User: The target is a DUF1828 domain-containing protein from Comamonadaceae: MPLDIGFLRQDGTHDCRLQLQNDGCYWFLHPWFVRVQETTGRYVDLYGDAQFHESNGLSALAHAISQARTAAGTQPREWRVHTGTQLKPVPQELYDTVQRAELLKTIERFQALVEEAKSRGATLYFWGD

The starting nanobody, numbered sequentially along its chain: DVQLVESGGGSVQAGGSLRLSCAASGRLSGIFVMAWFRQAPGKEREFVVAINLRFNVTSYADSVKGRFTISVDNAKDTVYLQMNSLKPEDTAVYYCAAVRKRSGGSVGYDYWGLGTQVTVSS

Structure prediction before any mutation:
């Protein structure tokens, strides 16, 4: 199941604007999500809920995404990102090959969503299942 | 699947109160949003109120703010609409609606009840 990112509509329904998958993009961003958790208590979890508002962590998230964008820009055109560890049937580390251009497109969309939330004074919601 | 059954409709004089109920045949734990809509004769269906159960956020149409209150009883899998200070303009069929899964960019509610009539006489 993807992690959905977006807003609530006036009728209470979810306006999903961006999805993150259990893949190299999410795991590339993960260290910055950990730092956001450390400073705000809010964790961007593939399998959980979060919300960010300008009064509650949105600026920290914006800063983290900006740092991640800079870091992504210094990567090779493609590289491998660690995505997990398989324990059975045999232990092995799992990787995705990530294309810099595709990762940057996703990060830039994410950054634009955070800036939209700031300009509207809106809460940005994350919901994973 | 979830079936929604409304009750509590009826006739009342202006200034009166009614309480609508929406019983879910399934469990509310799988429902993200519950809402009430209404439709008067010859008019389009309009939003009244919603509660997003995932984030515990309520949203009211301007025309009912301060007069209507949505609430949830998880033990009975039931959502209520308390309607106070009723006006003839509130006369309509009231529908309970729900979203069971997240909306992937689509607008709208997945499940609807059959509706209950509310009539407010002047």
């Amino acid at each position: 199941m993807p992690l959905d990112i977006g807003f609530l509509r006036q009728d209470g329904t979810h306006d999903c604007r961006l999805q993150l998958q259990n893949d190299g993009c999410y795991w590339f961003l993960h260290p910055w999500f950990v730092r956001v958790q450390e400073t705000t208590g809010r964790y961007v979890d593939l399998y959980g809920d979060a919300q960010f508002h300008e009064s509650n962590g949105l600026s920290a998230l914006a800063h983290a995404i900006s740092q991640a964008r800079t870091a992504a820009g210094t990567q090779p055109r493609e590289w491998r990102v660690h995505t997990g560890t398989q324990l059975k049937p045999v232990p092995q580390e799992l990787y995705d090959t990530v294309q810099r251009a595709e990762l940057l497109k996703t990060i830039e969309r994410f950054q634009a969503l955070v800036e939209e939330a700031k300009s509207r004074g809106a809460t940005l919601y994350f919901w994973g299942d | 699947d979830v079936q929604l059954v409304e009750s509590g409709g009826g006739s009342v004089q202006a200034g009166g109160s009614l309480r609508l109920s929406c019983a879910a045949s399934g469990r509310l734990s799988g429902i993200f949003v519950m809402a009430w809509f209404r439709q008067a004769p010859g008019k389009e269906r309009e939003f009244v109120v919603a509660i997003n159960l995932r984030f515990n956020v309520t949203s009211y149409a301007d025309s009912v703010k301060g007069r209507f209150t949505i609430s949830v009883d998880n033990a009975k899998d039931t959502v209520y609409l308390q309607m106070n200070s009723l006006k003839p303009e509130d006369t309509a069929v009231y529908y309970c609606a729900a979203v069971r899964k997240r909306s992937g960019g689509s607008v709208g509610y997945d499940y609807w009840g059959l509706g209950t009539q509310v009539t407010v006489s002047s």

All structures here are computed, so every effect on binding is a prediction rather than a measurement.

In the binder's CDR2, Asn52 touches target Leu8 and hydrogen-bonds to His14 and the Gly12 backbone, while Phe55 rests against target Asp49, Tyr125 and Trp127. Would N52K with F55N change binding?

Expert: Yes, it is predicted to be far weaker, so the starting design remains the template. The mutant has no reliable pose. Lysine may be too long for asparagine's hydrogen bonds, and Asn55 lacks a broad packing surface, but the two effects cannot be separated.

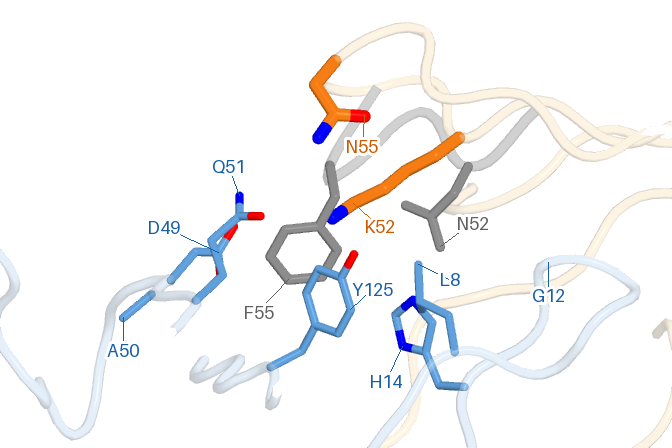
N52K and F55N overlaid on the earlier pose near target Leu8, His14 and Tyr125, with old side chains gray, new ones orange and target residues blue. In every panel, a dashed line is a polar contact in that particular model; the text counts only contacts that most of the models share.

User: In CDR3, Ser103 has no lasting contact and Val107 grazes target Arg9. Is binding stronger or weaker with S103D and V107D?

Expert: Neither; it is predicted to be about equal, and the template stays. Neither aspartate engages the target steadily, so little seems to be lost or gained.

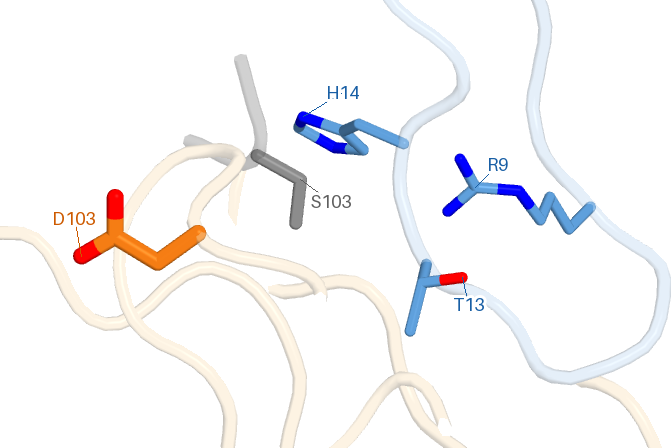
S103D with target Arg9, Thr13 and His14.

User: Phe55 lies against target Asp49, Tyr125 and Trp127, and Gly105 brushes target Arg9 and Cys16. Is binding preserved, improved or reduced following F55M and G105A?

Expert: Greatly reduced in the prediction, with no dependable pose. Flexible methionine may substitute poorly for a flat ring, though alanine could also constrain CDR3.

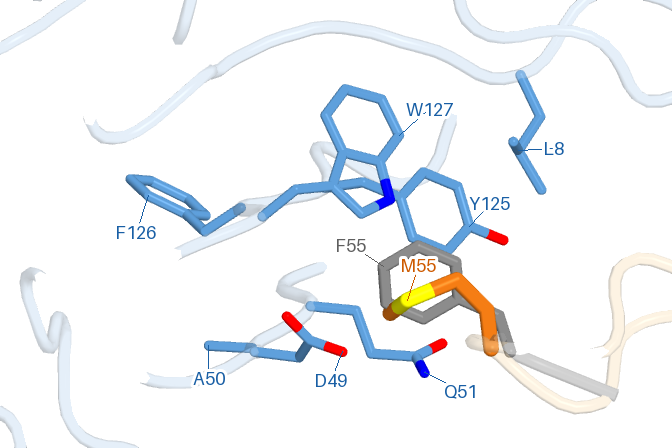
F55M with target Asp49, Tyr125 and Trp127.

User: Would binding differ with F55G, removing that same ring, plus R102L, where arginine skims target His14?

Expert: Yes, it is expected to be far weaker, again without a trustworthy pose. Each mutant lacking Phe55 fares badly, suggesting that the ring matters, although none changes it alone.

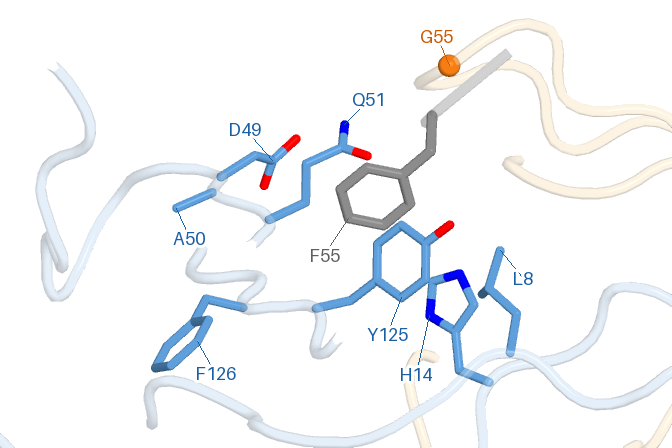
F55G overlaid on the earlier pose, with target Leu8, Asp49 and Tyr125.

User: Phe32 in CDR1 leans on target His14, and Ser106 grazes target Arg9 and His14. Stronger or weaker with F32L and S106G?

Expert: Stronger, as modelled, and this becomes the template. Leu32 still meets target His14, while Gly106 brushes Thr13 and His14. A ring seems unnecessary at position 32, but such similar contacts do not explain the gain.

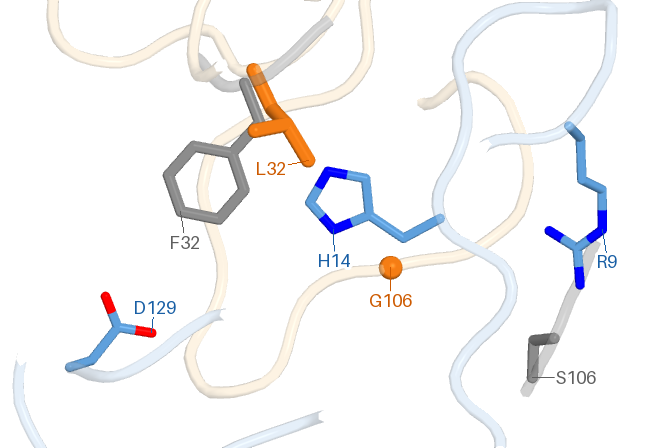
F32L and S106G with target Arg9, His14 and Asp129.

User: Leu32 touches target His14, and Val33 sits against target Gly12. Do L32F and V33L preserve, improve or reduce binding?

Expert: Predicted binding is preserved, and the template stays. Phe32 keeps the His14 contact, Leu33 additionally reaches target Thr13, and the Gly104 backbone bonds to target Asp4. Losses may offset this: binder Ala50, Asn52 and Ser59 let go of target Asp11, Leu8 and Gln10, respectively.

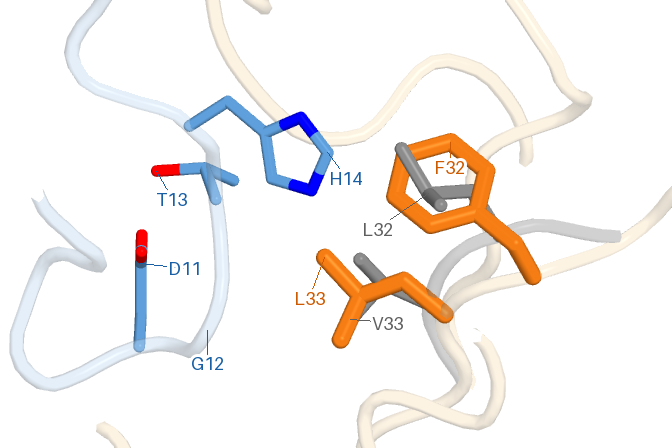
L32F and V33L with target Gly12, Thr13 and His14.

User: Ser103 lightly touches target Met1, as Gly106 does target Thr13 and His14. Would S103D with G106S make a difference?

Expert: Yes, computed binding is stronger, and both replacements carry forward. Asp103 has no steady partner and Ser106 only skims target Arg9, His14 and Cys16, but Gly105 gains a backbone-to-backbone hydrogen bond with target His14. The benefit may lie in how the loop settles.

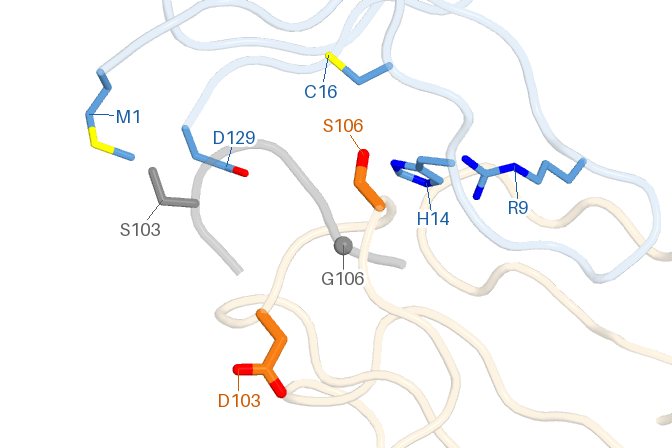
S103D and G106S with target Met1, Arg9, His14 and Cys16.

User: In CDR2, Ala50 contacts target Asp11, and Ser59 bonds to the target's Gln10 backbone. Stronger or weaker with A50T and S59Y?

Expert: Far weaker, by prediction. Thr50 still touches Asp11, while Tyr59 trades the hydrogen bond for packing against target Arg9, Gln10 and Gly12. Despite added contacts elsewhere, binder Phe47 and Tyr109 lose their packing against Asp11, and Gly105 loses its bond. The larger side chains may displace this target loop.

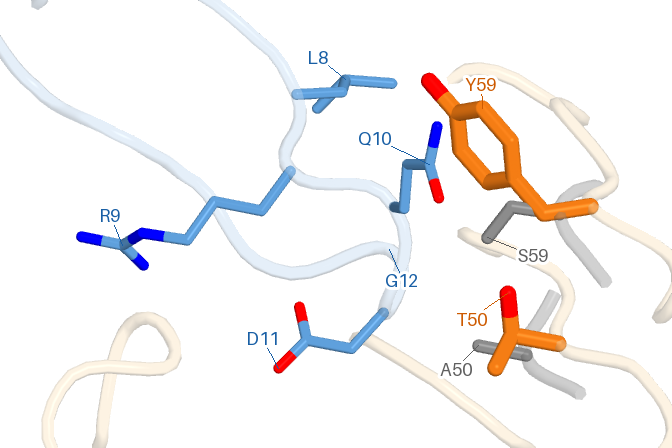
A50T and S59Y with target Arg9, Gln10, Asp11 and Gly12.

User: Leu32 meets target His14, and Val57 meets target Leu8. Is binding preserved, improved or reduced after L32T and V57M?

Expert: Sharply reduced in the prediction, with no credible pose. Threonine may cover His14 poorly, or methionine may crowd Leu8.

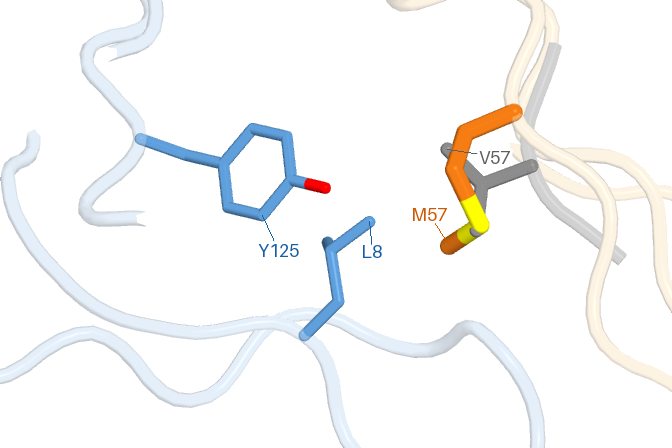
V57M with target Leu8 and Tyr125.

User: Asn52 touches target Leu8 and bonds to Gly12 and His14, while Gly105 bonds to the target's His14 backbone. Would N52H with G105Y alter binding?

Expert: Yes, it is modelled as much weaker. His52 retains Leu8 and His14 but loses the Gly12 bond. Tyr105 lies against target His14 and Cys16 without the backbone bond. Extra bulk apparently cannot replace well-placed hydrogen bonds here.

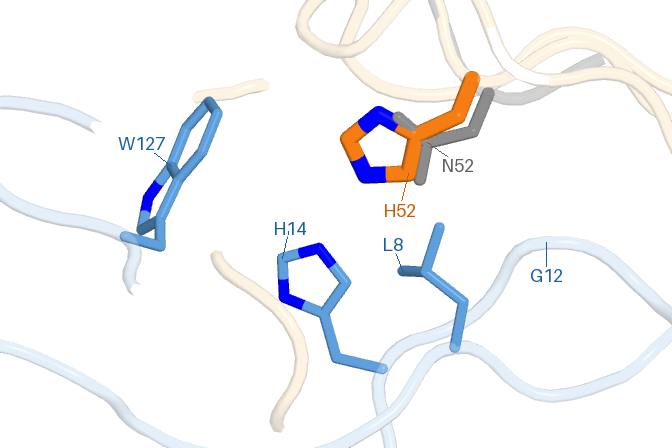
N52H with target Leu8, Gly12 and His14.

User: Val107 just reaches target Thr13, and Gly108 has no stable contact. Stronger or weaker with V107N and G108T?

Expert: Stronger in the prediction, making this the template. Asn107 nestles against target Thr13 and His14 and bonds to the His14 backbone, while Thr108 stays unengaged. Binder Phe55 and Val57 gain packing, though Gly105 loses its bond and Tyr109 leaves Thr13. A polar side chain finding exposed backbone plausibly drives the gain.

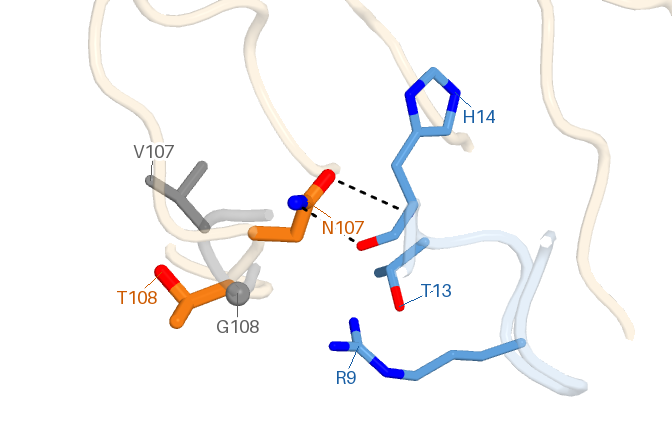
V107N and G108T with target Arg9, Thr13 and His14.

User: With Leu32 and Asn107 both against target His14, do L32F and N107V preserve, improve or reduce binding?

Expert: They greatly reduce predicted binding. Val107 cannot make the side-chain hydrogen bond and only grazes the target. Phe32 adds target Trp127 and Lys101 forms a salt bridge with target Asp129, but Ala50 and Phe55 lose some packing. The missing bond is a likely contributor, though L32F may share responsibility.

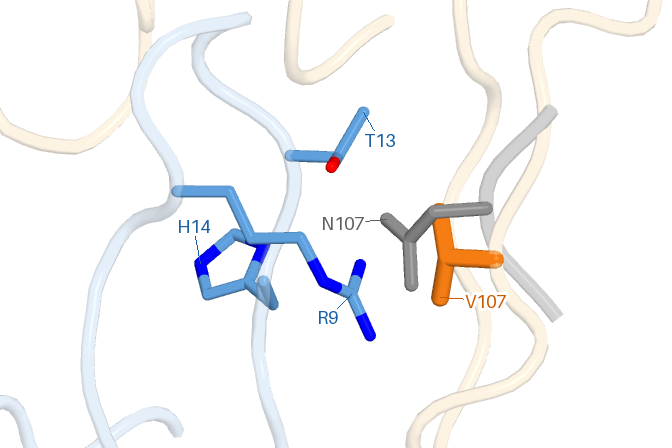
N107V with target Arg9, Thr13 and His14.

User: Asn107 holds target Thr13 and His14, while Thr108 has no regular partner. Would N107T with T108V bind any differently?

Expert: Yes, more strongly as computed, and both enter the template. Thr107 rests on target His14 and bonds to its backbone through both side chain and main chain; its own backbone also bonds to target Arg9. Val108 merely brushes target Thr13, which Tyr109 touches again. Gly105 and Ser106 gain bonds to target Asp4 and Cys16, respectively. Both new residues are beta-branched, which may favor an extended loop alongside the target strand.

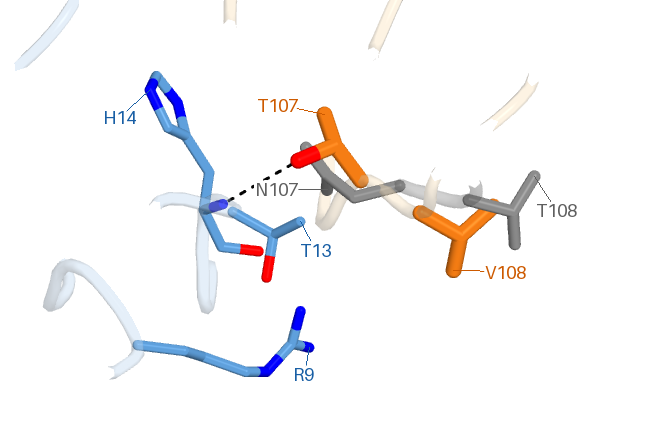
N107T and T108V with target Arg9, Thr13 and His14.

User: Gly104 skims target Asp4 and Gln19. Tyr109 covers target Asp11 and Thr13 and bonds to the Asp11 backbone. Stronger or weaker with G104L and Y109G?

Expert: Weaker, the prediction says. Leu104 grazes target Asp129, and Gly109 holds nothing steadily. Some packing appears elsewhere, but CDR3 loses its bonds to target Asp4, Arg9 and Cys16. Removing tyrosine may unanchor the loop, or leucine may reshape it.

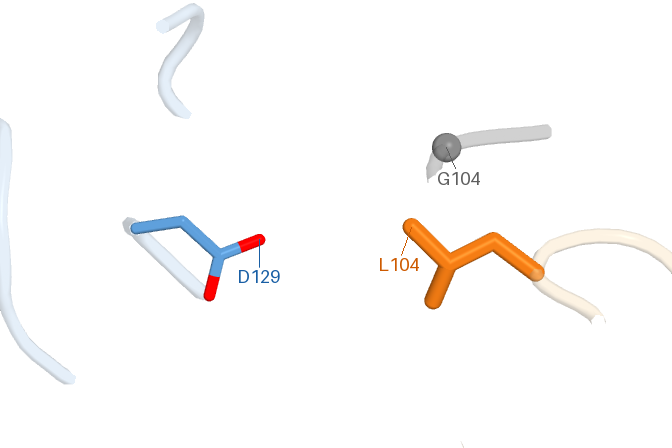
G104L near target Asp129, with the old binder overlaid on the new pose.

User: Arg54 forms salt bridges with target Asp49 and Asp129, touches Trp127 and bonds to the Gly128 backbone. Ser106 bonds to the target's Cys16 backbone. Is binding preserved, improved or reduced following R54Y and S106R?

Expert: It is predicted to fall steeply, so the template stays. Tyr54 contacts target Asp49, Trp127 and Asp129 but offers no positive charge. Arg106 finds no steady partner, and the backbones of Gly105 and Thr107 lose their bonds. Both lost charge pairing and a loosened CDR3 probably matter.

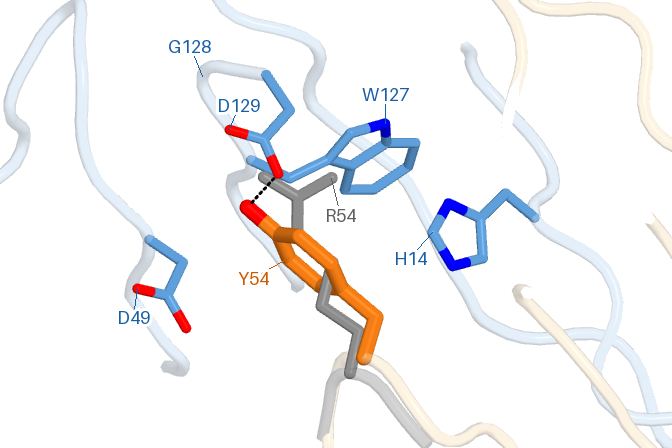
R54Y with target Asp49, Trp127, Gly128 and Asp129.

User: Which design comes out best overall?

Expert: The one carrying F32L, S103D, V107T and G108V, predicted to bind far more strongly than the start: DVQLVESGGGSVQAGGSLRLSCAASGRLSGILVMAWFRQAPGKEREFVVAINLRFNVTSYADSVKGRFTISVDNAKDTVYLQMNSLKPEDTAVYYCAAVRKRDGGSTVYDYWGLGTQVTVSS

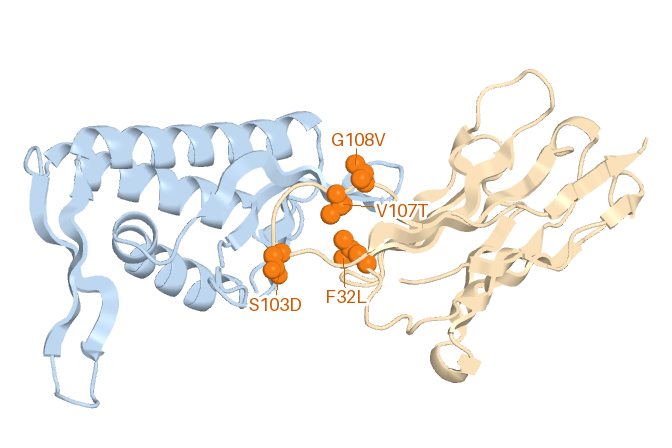
The final complex, with the target pale blue, the binder pale orange and side chains that differ from the start as orange spheres.

User: What does this target want from a binder?

Expert: In CDR2, the predictions favor positive Arg54 beside target Asp49 and Asp129, aromatic Phe55 against target Tyr125 and Trp127, and compact, polar Asn52 bonding to target Gly12 and His14. They also favor small Ala50 and Ser59 beside the target's Gln10 and Asp11, and modest hydrophobic Leu32 and Val57 on target His14 and Leu8.

In CDR3, they favor small Gly105 and Ser106, Thr107 hydrogen-bonding along the target's His14 strand, and Tyr109 over target Asp11. They argue against removing the ring at 55 or the charge at 54, and against trading hydrogen bonds for bulk. Since the replacements come in pairs, each single-position preference remains an inference.